Designing a minibinder for a LytTR-type domain

A surface that mixes acids, bases and greasy patches is an awkward thing to bind. Nonpolar side chains are readily buried, but every charged group that gives up water needs a suitable partner in return. That is the problem posed by this site, built mostly from strands and loops, on an HTH LytTR-type domain-containing protein from Eubacteriales.

Target sequence: MRVSVEKISFDCAEQAIIQCYEVNDDVKSIVRFIESTEATLAGYIDERVNRIPLQDILFVEAVDNKTYAYTLKKVYEIKCKLYEFAMQYEDKQFFRCSKSFVINLMKIDNVRPVLNGRFSATMFNGEEVIISRQYVPELKKRLLGERI

Starting binder, a helical protein of 93 residues: RLFETQEDADKAAARLQRAGGEVGRRLARIFRQAYWAYFDDPEFSDEDLEEMIREGLERFRERFPDEGRHLARQFGSSPEAQLEALKALVRAQ

Backbone model:
Amino acid sequence: MRVSVEKISFDCAEQAIIQCYEVNDDVKSIVRFIESTEATLAGYIDERVNRIPLQDILFVEAVDNKTYAYTLKKVYEIKCKLYEFAMQYEDKQFFRCSKSFVINLMKIDNVRPVLNGRFSATMFNGEEVIISRQYVPELKKRLLGERI
Amino acid sequence: RLFETQEDADKAAARLQRAGGEVGRRLARIFRQAYWAYFDDPEFSDEDLEEMIREGLERFRERFPDEGRHLARQFGSSPEAQLEALKALVRAQ
Repeated sequence: MRVSVEKISFDCAEQAIIQCYEVNDDVKSIVRFIESTEATLAGYIDERVNRIPLQDILFVEAVDNKTYAYTLKKVYEIKCKLYEFAMQYEDKQFFRCSKSFVINLMKIDNVRPVLNGRFSATMFNGEEVIISRQYVPELKKRLLGERI
Repeated sequence: RLFETQEDADKAAARLQRAGGEVGRRLARIFRQAYWAYFDDPEFSDEDLEEMIREGLERFRERFPDEGRHLARQFGSSPEAQLEALKALVRAQ
């Protein structure tokens, strides 16, 4: 798909138009990404609150009954549980890949096989997140997309 | 294995993560992810647990070579020595 970007005046509403023969999984992923760029959530460092753009989150990790959102620069505590984050954003680019991790599929650098039918996803910050065996088939479907 | 439950492993790793900055965070994640696989999967053996931690340390050294060289200076370049050092660090937390 070719992409072009046009700068417009501030009097005009910004928009994105995707011209495609079919609305396949690739097109749906692009739409979900665009919609996520407007979403933010509250993240905490100590007692200071920050608004974190959803698209900046590489992955979310459950540690010791707390939930952390990782960005390129910082790690924030978020107030929801991992399963709540996964449910709320299941129709976005986020994918629960184990009991303890949700990854942003748009922020994966590479994926490789590891022990016992598991995969390791390397995120753009260099961190590795293990994909539990039960999630591997769905991850492959999400990364390869659906074709016919 | 160092821990009898996933909760104990998570608590020890969380303490290492808080105490160790970025290096501690990365090491704690290696340890924690291996233990989660171990407790989540009855087919995951004690040998598999140790191998996953060892592989994670190898990948850590590849991905973060400056930190890996520091780890090697502190605990030796032997994969076994570094594995035992990580276990000791996590247990001490």

All structures and binding outcomes here are predictions, with no experiment behind them. Each variant is made by mutating the running best, initially the starting binder, and is compared with it.

1. D40S/E51K/R63L alters three binder positions. Asp40 in helix 2 grazes target Lys99, while in helix 3 Glu51 rests on target Leu115 and Arg63 brushes target Asp109, Asn110, Thr122 and Gly126. With these mutations, the binder is predicted to bind less tightly. No reliable pose emerges, and the blame cannot be divided among the three.

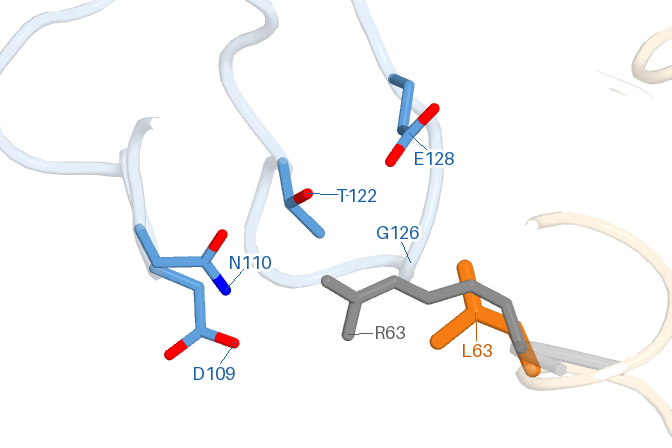
R63L laid onto the earlier design's pose near target Asp109, Thr122 and Gly126, with the old side chain gray, the new one orange and target residues blue. Only one of the repeated predictions is pictured each time, with dashes for its possible hydrogen bonds; the discussion ignores those that don't recur across predictions.

2. R26K/R63E/F64H replaces Arg26 in helix 2, which forms a salt bridge with target Glu127, the lightly engaged Arg63, and Phe64, a loop residue lying against target Gly126. For this variant, the modelled interface binds worse. Its placement is uncertain, though a new acid near target Asp109 and Glu128 is one possible liability.

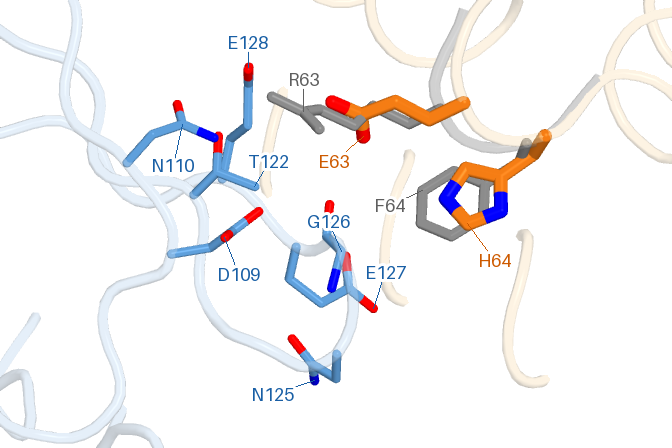
R63E and F64H laid onto the earlier design's pose beside target Asp109, Gly126, Glu127 and Glu128.

3. Q33M changes a helix 2 glutamine that sits against target Phe101, Val129 and Ile130 and hydrogen bonds to the backbone of target Glu128 and Ile130. Once it is introduced, the design becomes a weaker predicted binder, with no well-defined pose. Methionine suits greasy neighbors, but it probably leaves those backbone groups without the partner that the amide supplied.

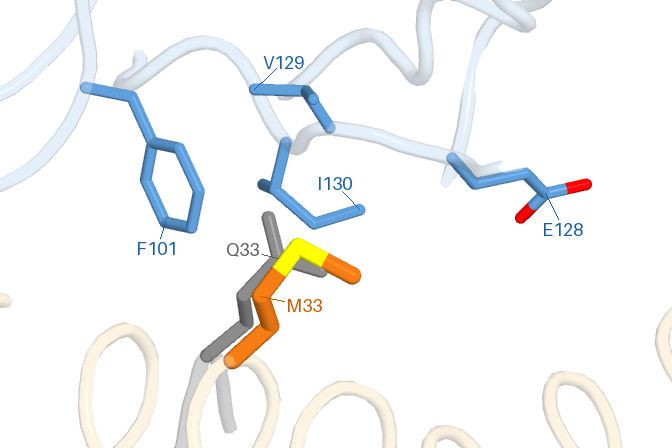
Q33M with target Phe101, Glu128, Val129 and Ile130.

4. The binder is changed by Q74R, at a helix 4 position with no lasting target contact. The computed result is no net effect on binding. Arginine does not reach the target either. Elsewhere, binder Gln6 gains a hydrogen bond to target Lys99 and binder Arg63 a salt bridge to target Asp109, without evident benefit, and the mutation is not kept.

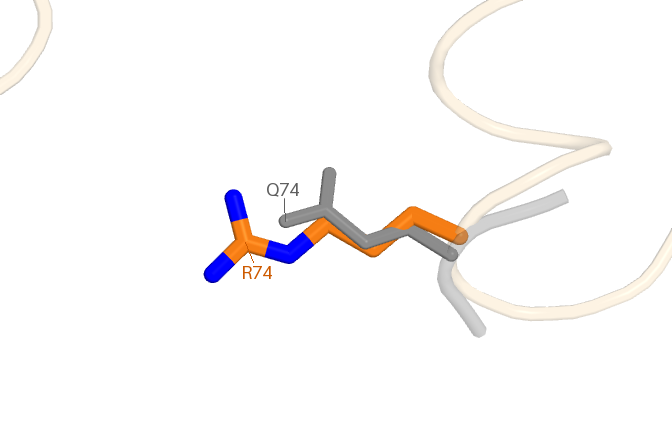
Q74R, with no target residue close enough to be drawn.

5. Consider D40Q, which exchanges the acid skimming target Lys99 for a longer, neutral amide. It tends to worsen predicted binding, and the binder has no dependable pose. Lost attraction to the lysine or a poor fit for the longer side chain could contribute, but so light an original contact does not settle the matter.

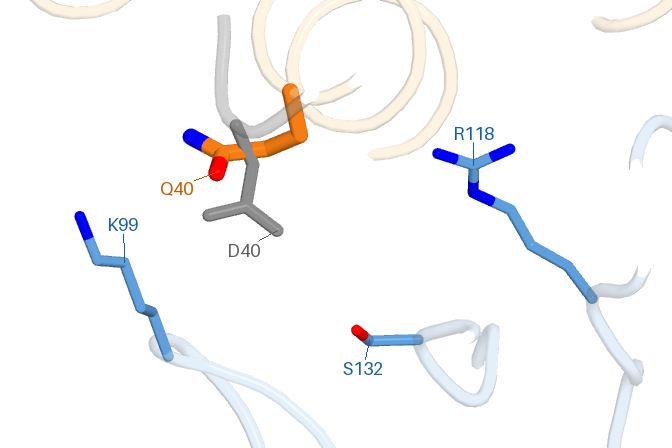
D40Q near target Lys99, Arg118 and Ser132.

6. A37E replaces a small helix 2 residue that touches target Arg118. Carrying it, the modelled complex appears more stable than the running best. Glu37 forms a salt bridge with target Arg118, hydrogen bonds to target Ser132 and leans on target Ile130, which binder Met52 now also contacts. Glutamate seems to offer both the reach and the charge that this spot can use. The variant becomes the running best.

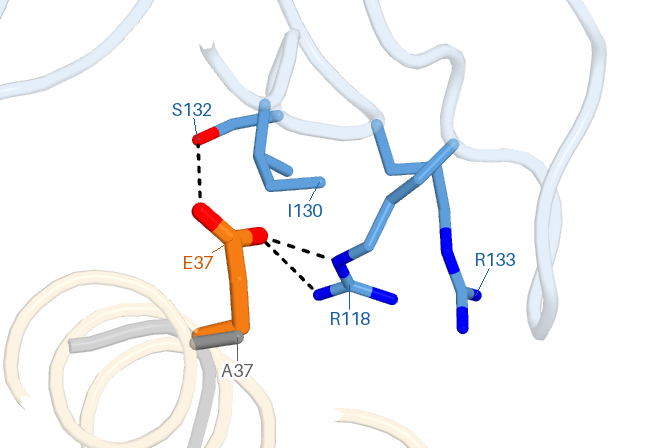
A37E among target Arg118, Ile130, Ser132 and Arg133.

7. G56M adds a side chain in helix 3, where glycine makes no regular target contact. With it, the binder is predicted to bind more tightly. Met56 settles against target Glu128 and Ile130, probably covering nonpolar surface that glycine left open, and methionine also favors a helix more than glycine does. Binder Arg25 loses its contact with target Tyr70, as does binder Phe64 with target Glu127, but the mutation is carried forward.

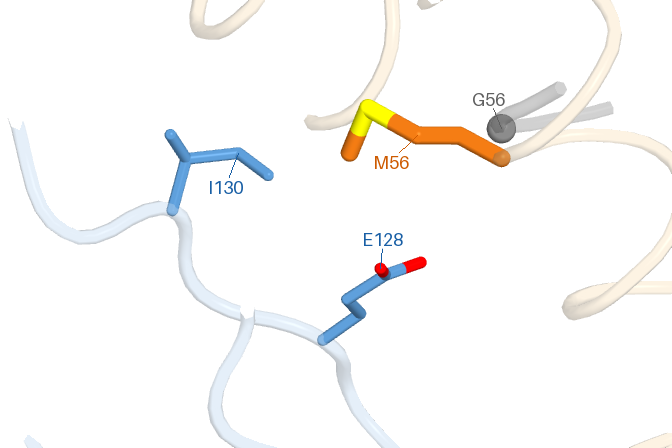
G56M beside target Glu128 and Ile130.

8. E43D shortens a binder loop acid that pairs with target Arg133. For this variant, the interface binds no differently in the prediction. Asp43 keeps the salt bridge and makes a backbone hydrogen bond to target Asn116, suggesting that either length can deliver the charge. Glu43 stays.

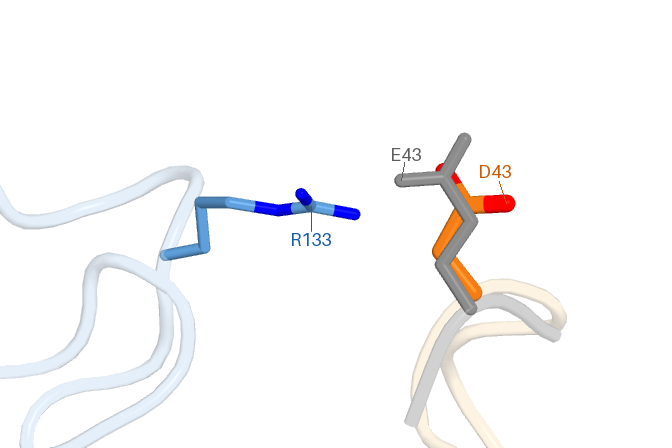
E43D with target Arg133.

9. R63K swaps one base for another at a binder position now resting on target Thr122. Once it is introduced, the design is expected to be neither a tighter nor a weaker binder. Lys63 forms a salt bridge with target Asp109 and touches target Gly126, apparently an even trade. Arg63 is retained.

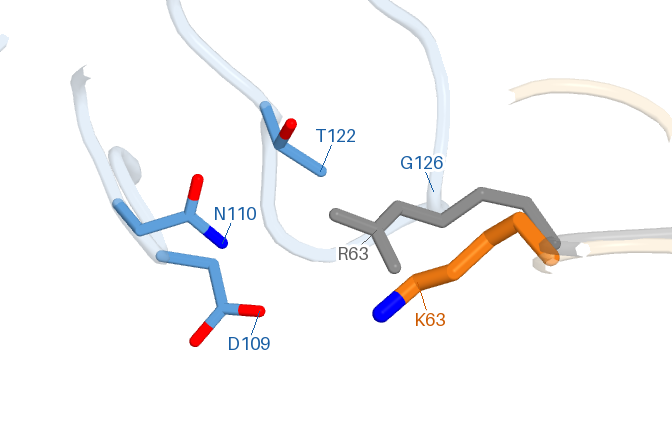
R63K near target Asp109, Asn110, Thr122 and Gly126.

10. The binder is changed by E37K/F44V/R63K. Glu37 engages target Arg118, Ile130 and Ser132, the loop residue Phe44 lies across target Leu115, Asn116 and Arg118, and Arg63 meets target Thr122. What follows is a large predicted impairment of binding, with no trustworthy pose. Since R63K alone is tolerated, suspicion falls on placing a lysine beside target Arg118, on shrinking the aromatic contact, or on both.

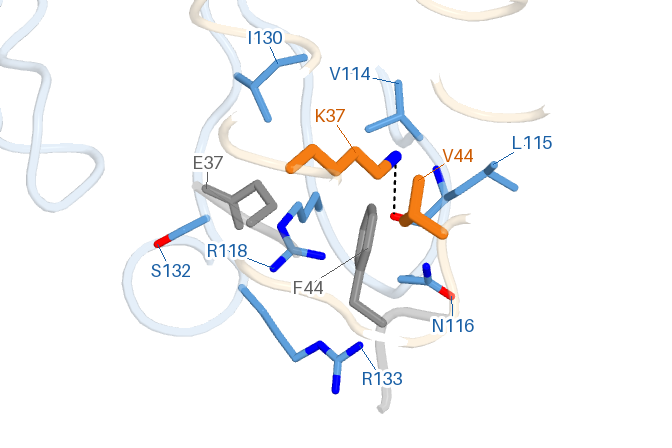
E37K and F44V with target Leu115, Asn116, Arg118, Ile130 and Ser132.

11. Consider Q33L, which returns to the binder glutamine that touches target Phe101, Val129 and Ile130 and hydrogen bonds to the target backbone. It sharply worsens computed binding, and no clear pose is found. Leucine and methionine differ in shape but both lack the amide, which strengthens the inference that those hydrogen bonds matter.

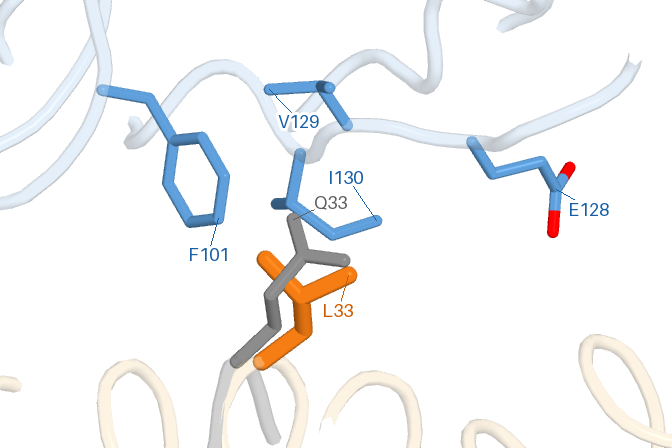
Q33L with target Phe101, Glu128, Val129 and Ile130.

12. D40G removes the side chain of binder Asp40, which by now forms a salt bridge with target Lys99. Carrying it, the predicted complex appears as stable as the running best. Gly40 has no persistent contact, and binder Arg63 leaves target Thr122. The bridge therefore looks dispensable here, so charge loss alone is a doubtful explanation for D40Q, although that was tried before A37E and G56M. Asp40 remains.

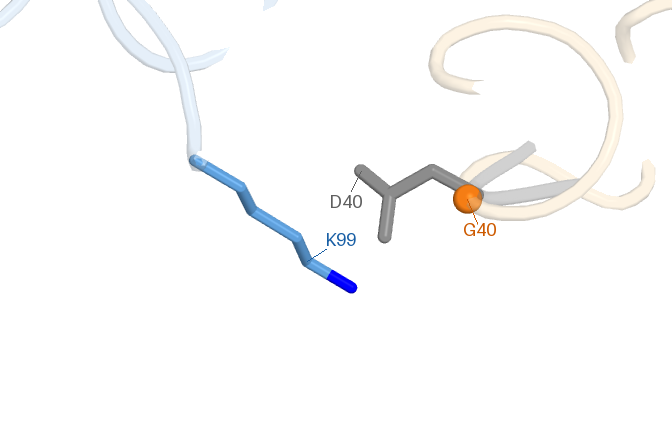
D40G next to target Lys99.

13. Q17R/W36D/E58R spans three binder helices. Trp36 in helix 2 lies against target Lys99, while Gln17 in helix 1 and Glu58 in helix 3 have no stable target contacts. With these mutations, the binder appears to bind more tightly in the model. Asp36 forms a salt bridge with target Lys99 and a hydrogen bond to target Ser100, Arg17 just reaches target Val63 and Asp64, and Arg58 stays unengaged. Binder Gln6 gains a hydrogen bond to target Lys99, and binder Arg32 gains hydrogen bonds to target Ser100 and the backbone of target Ala62. This polar network plausibly explains the gain, though no single mutation can be credited. All three are kept.

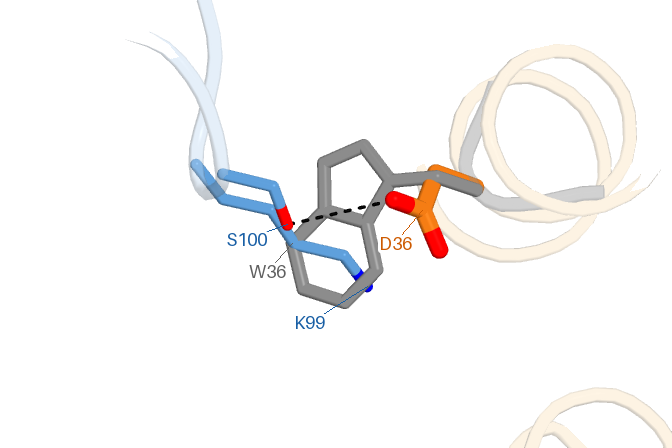
W36D with target Lys99 and Ser100.

14. R17N/R26N/R63E removes three binder arginines: Arg17 at the edge of target Val63 and Asp64, Arg26 paired with target Glu127, and Arg63 on target Thr122. For this variant, the computed interface binds far worse, and the pose is unresolved. Stripping positive charge from positions near target acids is a likely cause, but the individual effects are unknown.

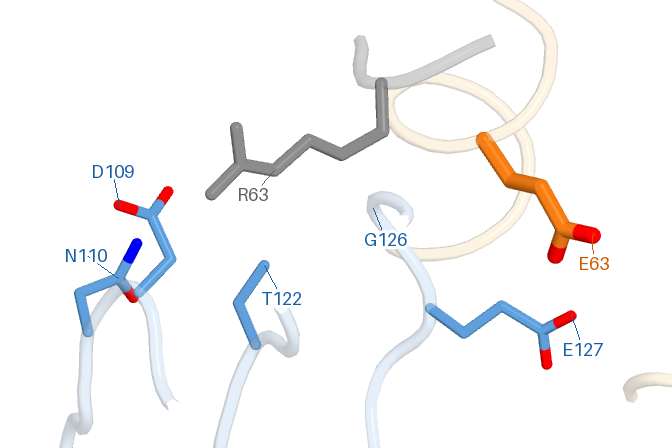
R63E near target Asp109, Thr122, Gly126 and Glu127.

15. Q6D puts an acid in helix 1, where glutamine hydrogen bonds to target Lys99. Once it is introduced, the design becomes a much weaker predicted binder. Asp6 does form a salt bridge with the lysine, but the pose shifts. Binder Arg29 and Arg32 both lose their bridges to target Glu61, and Arg32 loses its hydrogen bond to the backbone of target Ala62. One new ion pair seems to come at the expense of a more valuable network.

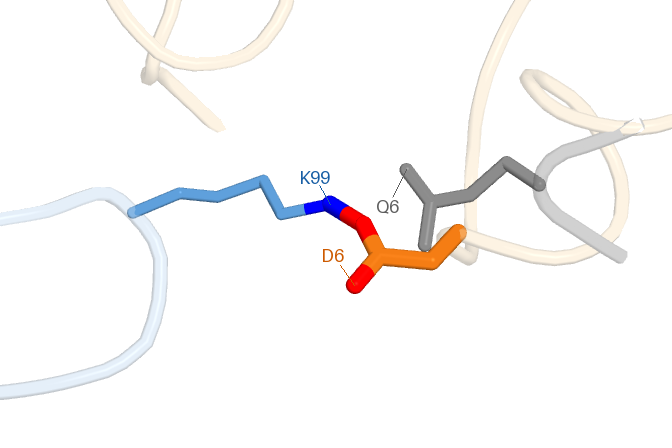
Q6D beside target Lys99.

16. The binder is changed by D41E, lengthening a loop acid that rests on target Arg118 and pairs with both it and target Arg133. The predicted effect on binding is negligible. Glu41 preserves both salt bridges, which may be why it is tolerated even though binder Asp40, Glu43 and Met52 each lose a contact. Asp41 is left in place.

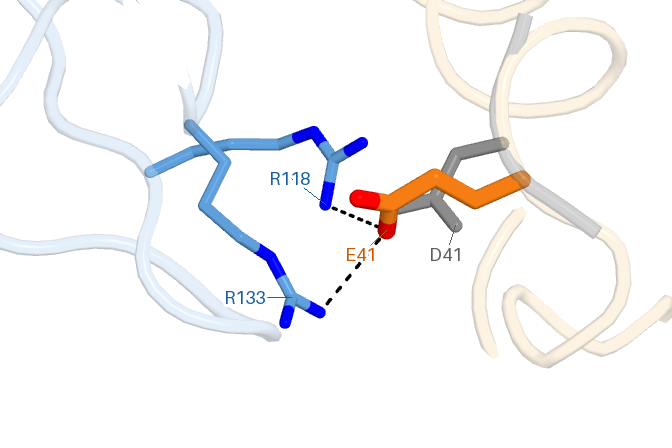
D41E with target Arg118 and Arg133.

17. Consider F31I/L86F/R91A, which alters Phe31 in helix 2 and Leu86 and Arg91 in helix 5, none in sustained contact with the target. It tends to improve predicted binding. The new residues do not engage the target either, while binder Arg29 now nestles against target Glu61 and binder Arg32 leaves target Val63. These contacts do not explain the gain, which may come from the binder's internal packing. The three mutations are adopted together.

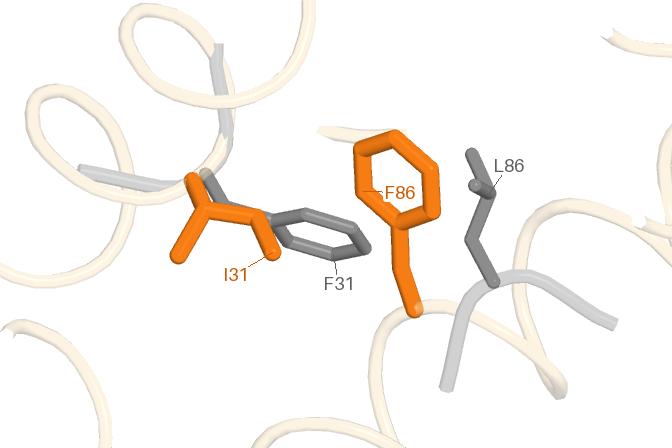
F31I and L86F, with no target residue close enough to be drawn.

The overall best design combines Q17R/F31I/W36D/A37E/G56M/E58R/L86F/R91A. It has a confidently modelled interface and is predicted to bind far better than the start.

Final sequence: RLFETQEDADKAAARLRRAGGEVGRRLARIIRQAYDEYFDDPEFSDEDLEEMIREMLRRFRERFPDEGRHLARQFGSSPEAQLEAFKALVAAQ

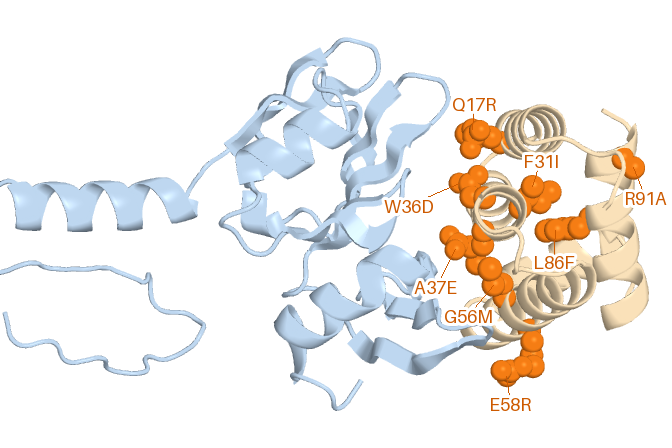
The final complex, with the target pale blue, the binder pale orange and side chains that differ from the start shown as orange spheres.

The predictions favor a binder whose helix 2 matches the target's charges patch by patch. Binder Arg26, Arg29 and Arg32 meet target Glu127 and Glu61, and binder Asp36 meets target Lys99. Binder Glu37, with loop acids of either length at positions 41 and 43, serves target Arg118 and Arg133. In the middle, binder position 33 favors a glutamine that can hydrogen bond to the target backbone.

Nonpolar contacts complete the modelled fit, with binder Met52 and Met56 on target Ile130 and binder Phe44 on target Leu115. Binder position 63 accepts either arginine or lysine, and position 40 can do without its side chain, although glutamine there fares poorly. The predictions argue against a hydrophobic residue at binder position 33 and, less directly, against reversing the charge at 37 or removing the arginines near target acids. They also warn against aspartate at binder position 6, where an attractive salt bridge comes with a shifted pose and broken contacts to target Glu61.